# A nanobody against a fungal DRBM domain

The target is a DRBM domain-containing protein from the fungal family Omphalotaceae, possibly just one domain of it. The binder, a nanobody, meets a site formed by the target's C-terminal helix and tail, a neighbouring pair of strands and nearby loops.

Target sequence: MNPILPSPLISTISLSMDEFVHALNNLAQSRHLTVYYSDTHTGTQHAGVWLSIVYINGVEHGRGTGTSRKDAHAAAAKEALRVLELV

Starting nanobody: QVQLVESGGGVVQAGGSLRLSCAASGSTFRTQAMAWYRQAPGNVRRLVAAIRPTGGRANYEDSVRGRFTISRDNAENTVSLQMNSLKPEDTAIYYCNVLVPLRASRRADKSWGQGTQVTVSS

Folding the sequences together gives this model.
Amino acid sequence: MNPILPSPLISTISLSMDEFVHALNNLAQSRHLTVYYSDTHTGTQHAGVWLSIVYINGVEHGRGTGTSRKDAHAAAAKEALRVLELV
Amino acid sequence: QVQLVESGGGVVQAGGSLRLSCAASGSTFRTQAMAWYRQAPGNVRRLVAAIRPTGGRANYEDSVRGRFTISRDNAENTVSLQMNSLKPEDTAIYYCNVLVPLRASRRADKSWGQGTQVTVSS
């Protein structure tokens, strides 16, 4: 039993929205990947949409939207983790 | 070093189809998850689709899900991208490469091929 080496079969669909950003950051630290988010807000003064794009080693791996920057970050991180889960 | 040669691009009208091919050399192809990426004018390279080393399971970015299919032929060391229902926003240079591994890889993005241009006209 090796609890500190998670199975490569661990799926991201069980993670909550708050956990996606933390999981991607932890993966990046342990794998020496560079992670960068580009955040933009569009729309009216009191209504609008945040767009976040996450780049891993300079390549876009996900994007997401939300009514807050935090939610947009989580959506972008979720997409990146879903694709990276294959390895 | 894995050498990668993309082909199959061209000009097509919206709603059309193209099949891209990637010839990979190197004895470790079968042990690596592979991916297609694309770079539209004025943008950075973006992950489009990825496939496990043994084939079968694949993942796609949301904008191409249901329209694109990634596949691999480990006997021929090739990865393919079938692109259906093409839209003008699919216009880009398409590249294949290894997927960024869960383990650290400081050299993975240094081995890009020339890519293959896909242009979708309306």

All structures and outcomes here come from computation, not experiment. Numbering is sequential along each chain, and residues belong to the binder unless marked as the target's. Each mutant is made from, and compared with, the current lead, initially the starting nanobody.

## CDR2 and CDR3 around the helix end

Problem. Would the R52T, N59I mutant be a stronger or a weaker candidate for binding the target?

Solution. Weaker, the prediction suggests. In the lead, R52 rests against target L86, while N59 hydrogen-bonds to the backbone of target R82 and packs on target R82, V83 and L86. Isoleucine cannot make that side-chain bond, which may matter, but the mutant has no reliable pose to inspect.

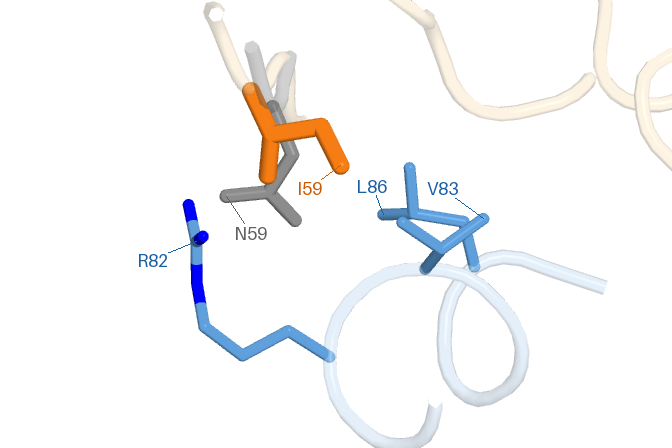
N59I beside target R82, V83 and L86, with the old side chain gray, the new one orange and target residues blue. Here and below, any dashes link polar atoms that lie close in one sampled model; the description keeps to bonds found in a majority of the models.

Problem. What consequence do I51L, V100H, R103L and S105Q have for binding?

Solution. Predicted binding weakens. Of these positions, only V100 makes substantial contact, against target L33, H61 and L84. A polar histidine may suit that largely hydrophobic patch poorly, though the mutant's placement is uncertain.

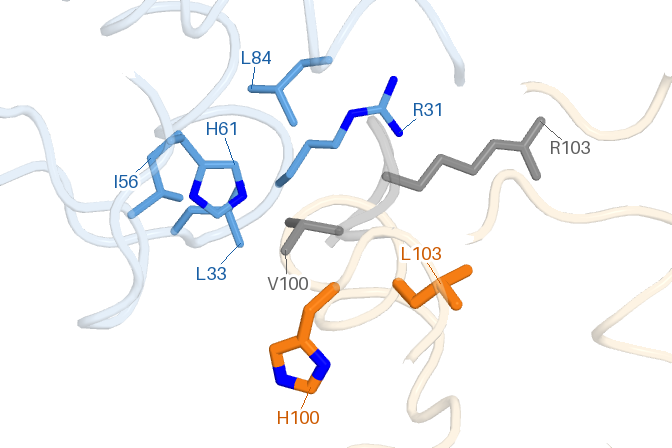
V100H and R103L near target R31, L33, H61 and L84.

Problem. Are R57Y and L99I likely to strengthen binding?

Solution. No, they are predicted to weaken it greatly. R57 lies against target L86, and L99 against target V87. A rigid ring or a shifted branch could disturb this fit, but no dependable pose emerges.

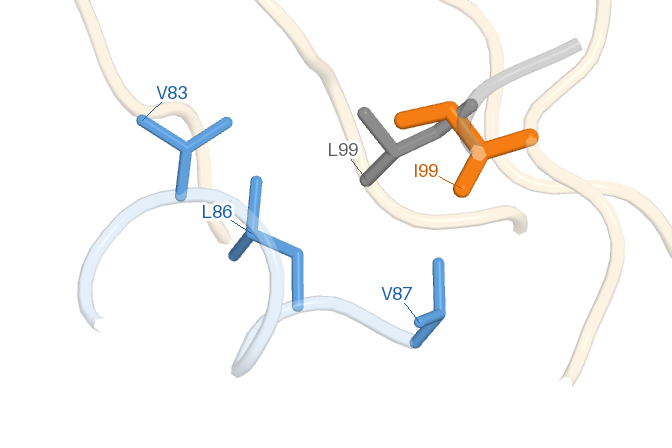
L99I with target V83, L86 and V87, the mutant overlaid on the lead's pose.

Problem. Do T31S, P53S, L102P and A104P make this a weaker binder?

Solution. Not weaker; much stronger, in fact, by prediction. Residues 102 and 104, which only grazed target R31 and H32, now face target N57. P104 and R103 pack on it, and the P101 backbone hydrogen-bonds to it. L99 gains contact with target L86, while R52 and N59 loosen theirs and N59 loses its bond to the target backbone. Neither serine makes steady contact. The prolines plausibly stiffen CDR3 in a useful shape, though no substitution is isolated. This mutant becomes the current lead.

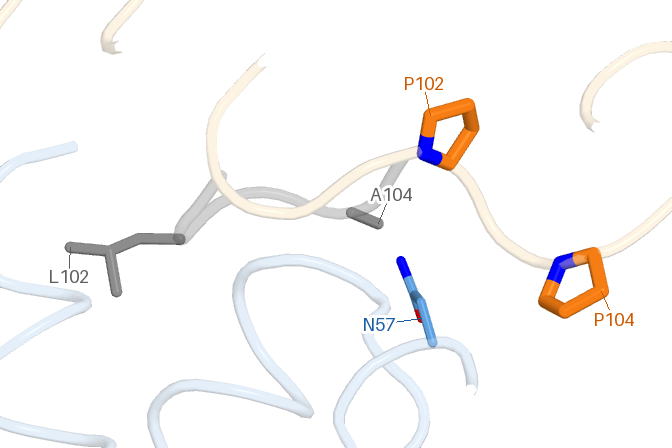
L102P and A104P beside target N57, the old binder overlaid on the new pose.

## CDR2 and its neighbours at the target's tail

Problem. Tighter or looser binding after A33L and R52L?

Solution. Much looser, as modelled. A33 only brushes target L86 and V87, and R52 target E85 and L86. Leucine might crowd position 33, and it removes a positive charge near the target glutamate, but without a trustworthy pose these are guesses.

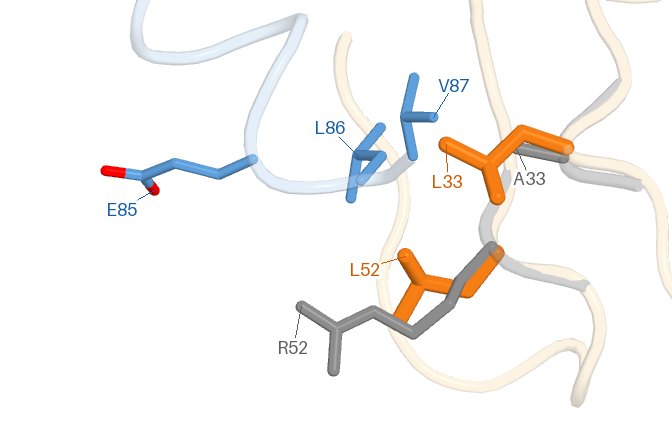
A33L and R52L near target E85, L86 and V87, the mutant overlaid on the lead's pose.

Problem. Would R52L with A58F make a stronger or a weaker candidate?

Solution. Far weaker, by prediction, again with no settled pose. A58 just reaches target L86, and phenylalanine is much bulkier. Because R52L recurs, suspicion falls on it, although the arginine's light contacts explain little.

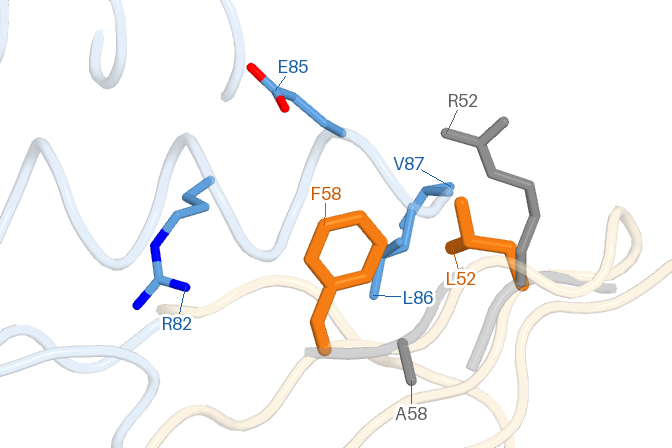
R52L and A58F near target R82, E85 and L86, the mutant overlaid on the lead's pose.

Problem. What do N59S and R103S do to binding?

Solution. Computed binding becomes much weaker. Residue 59 moves from target V83 to L86, and S103 scarcely reaches target N57. The whole binder shifts: R46 and L47 engage target E79, while Y37 and R45 leave target V59, and V44 leaves target Y55. Losing this framework packing may be the main cost.

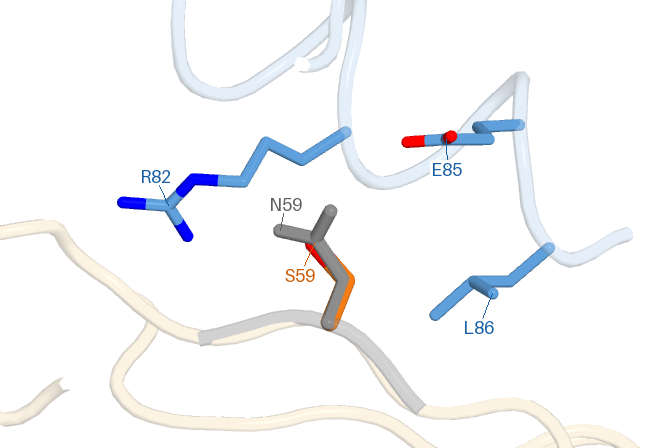
N59S near target R82, E85 and L86, the old binder overlaid on the new pose.

Problem. Are N59R and R103N likely to strengthen binding?

Solution. No, they are predicted to be about neutral. R59 bonds to the backbone of target R82 and packs on target R82, V83 and L86, at the price of bringing two positive charges together. L99 and V100 also gain packing. However, N103 and the P101 backbone let go of target N57, and R57 loses a salt bridge to target E85. Gains and losses seem to cancel, and the lead stays.

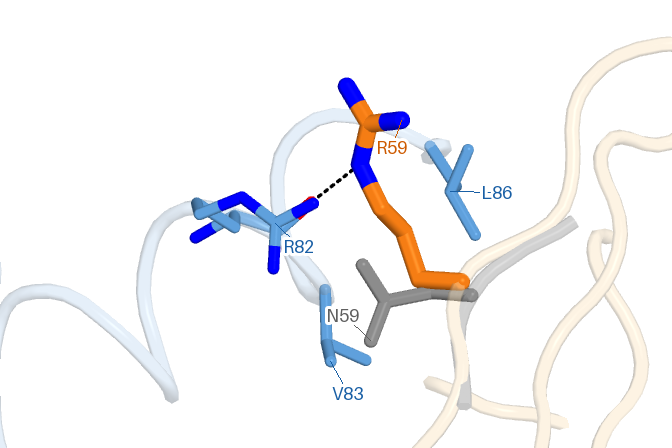
N59R against target R82, V83 and L86.

Problem. Do A50L, R52Y, R103A and P104D make this a weaker binder?

Solution. Yes, a far weaker one, by prediction. Leucine and tyrosine put bulky groups near target L86, while the other substitutions replace side chains that pack on target N57. The mutant cannot be placed reliably, so either region could be responsible.

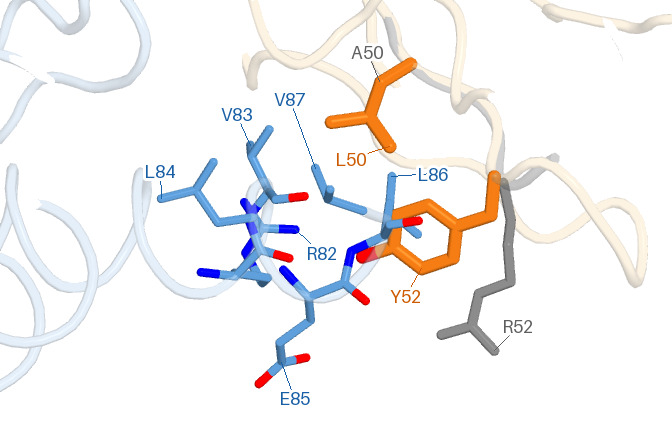
R52Y and A50L along target R82 to V87, the mutant overlaid on the lead's pose.

## CDR3 between the hydrophobic patch and the strand turn

Problem. Tighter or looser binding after R52Q, L99A, V100S and P102S?

Solution. Looser, in the model. L99 covered target V83, L86 and V87, and V100 covered target L33 and L84; their small replacements merely graze target V87. Q52 packs on target L86, and S102 takes over from P101 in bonding to target N57, but these gains apparently cannot repay the lost hydrophobic contact.

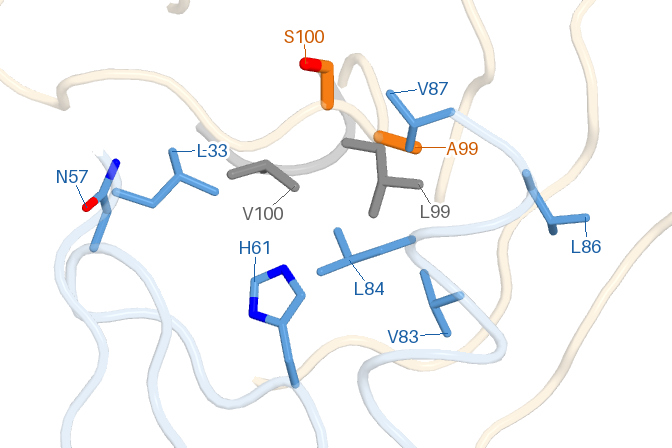
V100S and L99A among target L33, V83, L84, L86 and V87.

Problem. Would the V100P, K110L mutant be a stronger or a weaker candidate?

Solution. Stronger, the prediction suggests. P100 keeps valine's contacts with target L33 and L84 and adds target V87. P101 settles onto target V59 and H61, and L99 trades target L86 for L84. Residue 110 makes no steady contact either way, so the compact, rigid proline is the likelier cause, though it is not tested alone. Both substitutions pass into the new current lead.

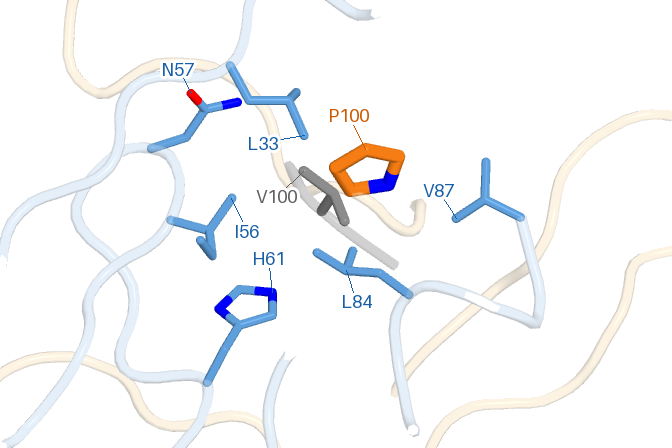
V100P among target L33, H61, L84 and V87.

Problem. What consequence do R57M and P104Q have for binding?

Solution. Essentially none is predicted. M57 still packs on target L86 but cannot form the salt bridge to target E85. Q104 keeps contact with target N57 and adds packing and a hydrogen bond at the backbone of target G58, perhaps compensating. The lead is retained.

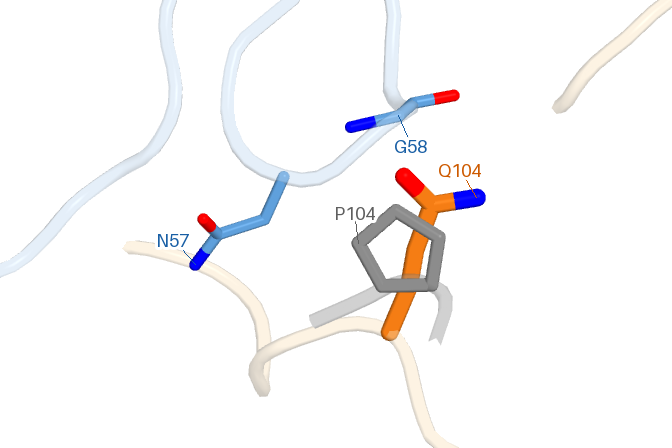
P104Q beside target N57 and G58.

Problem. Are I51V, P100V, P102F and P104I likely to strengthen binding?

Solution. No, a large loss is predicted. P100 fits the hydrophobic patch, P102 and P104 adjoin target N57, and I51 hardly meets the target. No convincing pose remains. Valine at 100 served in earlier leads, so the wider loss of prolines may be what unsettles CDR3.

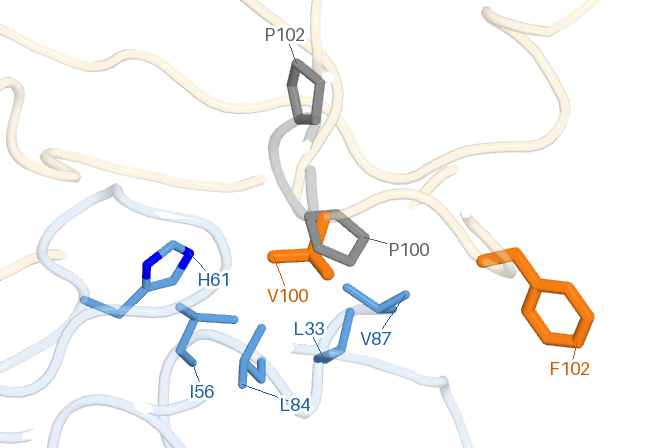
P100V and P102F near target L33, I56, H61 and L84.

Problem. Do R57K, P100Y, P101V and R103S make this a weaker binder?

Solution. Yes, much weaker, as computed. Y100 bonds to the backbone of target L84 but swaps target L33 for R31. V101 keeps the backbone bond to target N57 yet loses packing on target V59 and H61. Residues 103 and 104 slacken against target N57, and K57 misses the salt bridge to target E85. CDR3 seems less snugly seated.

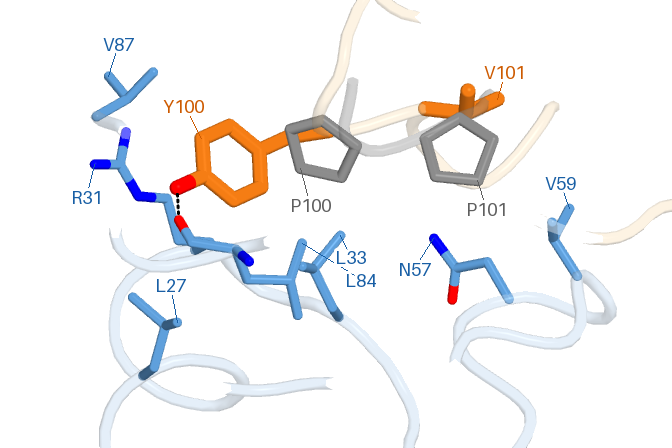
P100Y and P101V near target R31, L33, N57, V59 and L84.

Problem. Tighter or looser binding after R30E, L99V, P100L and R106E?

Solution. Far looser, by prediction. V99 keeps leucine's partners, but L100, like tyrosine, exchanges target L33 for R31. P101 loses its hold on target N57 and V59, and R57 its salt bridge. The longer side chain at 100 may displace the loop. Neither glutamate makes steady contact, though the charge reversals could contribute.

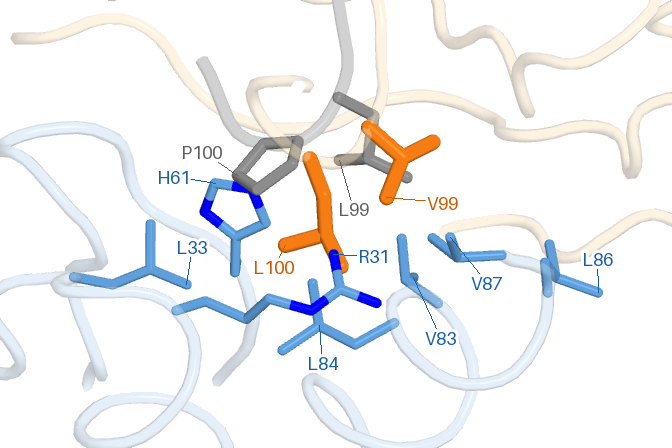
L99V and P100L near target R31, L33, V83, L84 and V87.

## The flanks of the site

Problem. Would the I51Y, P104T mutant be a stronger or a weaker candidate?

Solution. Weaker, the model suggests. Y51 makes no steady contact, and T104 only skims target N57. R52 gains a salt bridge to target E85, but R57 comes off target L86, and L99 off target V83 and V87. The added charge pair apparently does not offset that lost packing.

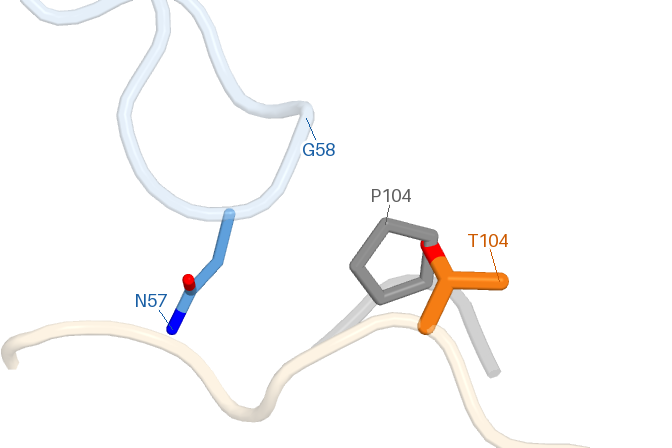
P104T beside target N57 and G58.

Problem. What do R52I, R57H, P100R and P101V do to binding?

Solution. Predicted binding becomes far weaker. Both arginines near target E85 disappear, along with two well-packed prolines, and a charge is introduced where P100 met hydrophobic side chains. Any of these could hurt, and no credible pose survives to distinguish them.

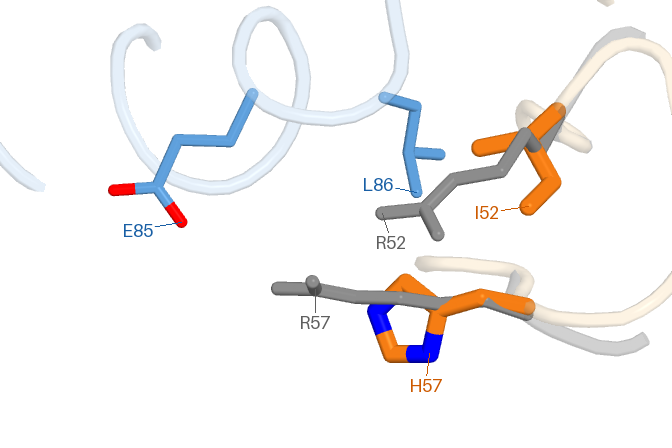
R57H and R52I near target E85 and L86, the mutant overlaid on the lead's pose.

## What the target wants from a binder

The best design overall carries T31S, P53S, V100P, L102P, A104P and K110L. It has a confidently modelled interface and is predicted to bind far better than the start.

Its sequence: QVQLVESGGGVVQAGGSLRLSCAASGSTFRSQAMAWYRQAPGNVRRLVAAIRSTGGRANYEDSVRGRFTISRDNAENTVSLQMNSLKPEDTAIYYCNVLPPPRPSRRADLSWGQGTQVTVSS

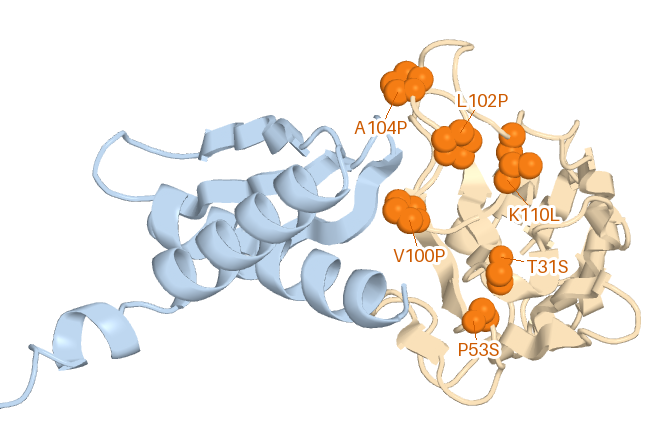
The final complex, with the target pale blue, the binder pale orange and side chains that differ from the start as orange spheres.

The predictions favor preserving the framework contacts, although these positions are never varied. R45 and L47 pair their backbones with target E60, R46 forms a salt bridge to it, Y37 and W112 cover target V59, and D62 pairs with target R82.

In CDR3, they favor leucine at 99 against target V83, L84 and V87, and a compact nonpolar residue at 100, preferably proline, against target L33, L84 and V87. P101 packs on target V59 and H61 and bonds through its backbone to target N57, which R103 and P104 also cover. Glutamine at 104 is tolerated alongside M57.

In CDR2, they favor a long side chain at 57 against target L86, asparagine or possibly arginine at 59 near target R82 and V83, and keeping R52, since every mutant replacing it fares worse.

They disfavor shrinking 99 and 100 together, bulky or charged residues at 100, added bulk at 33, 50, 51 or 58, and removing several CDR3 prolines at once. Because every mutant combines substitutions, these single-position preferences remain inferences.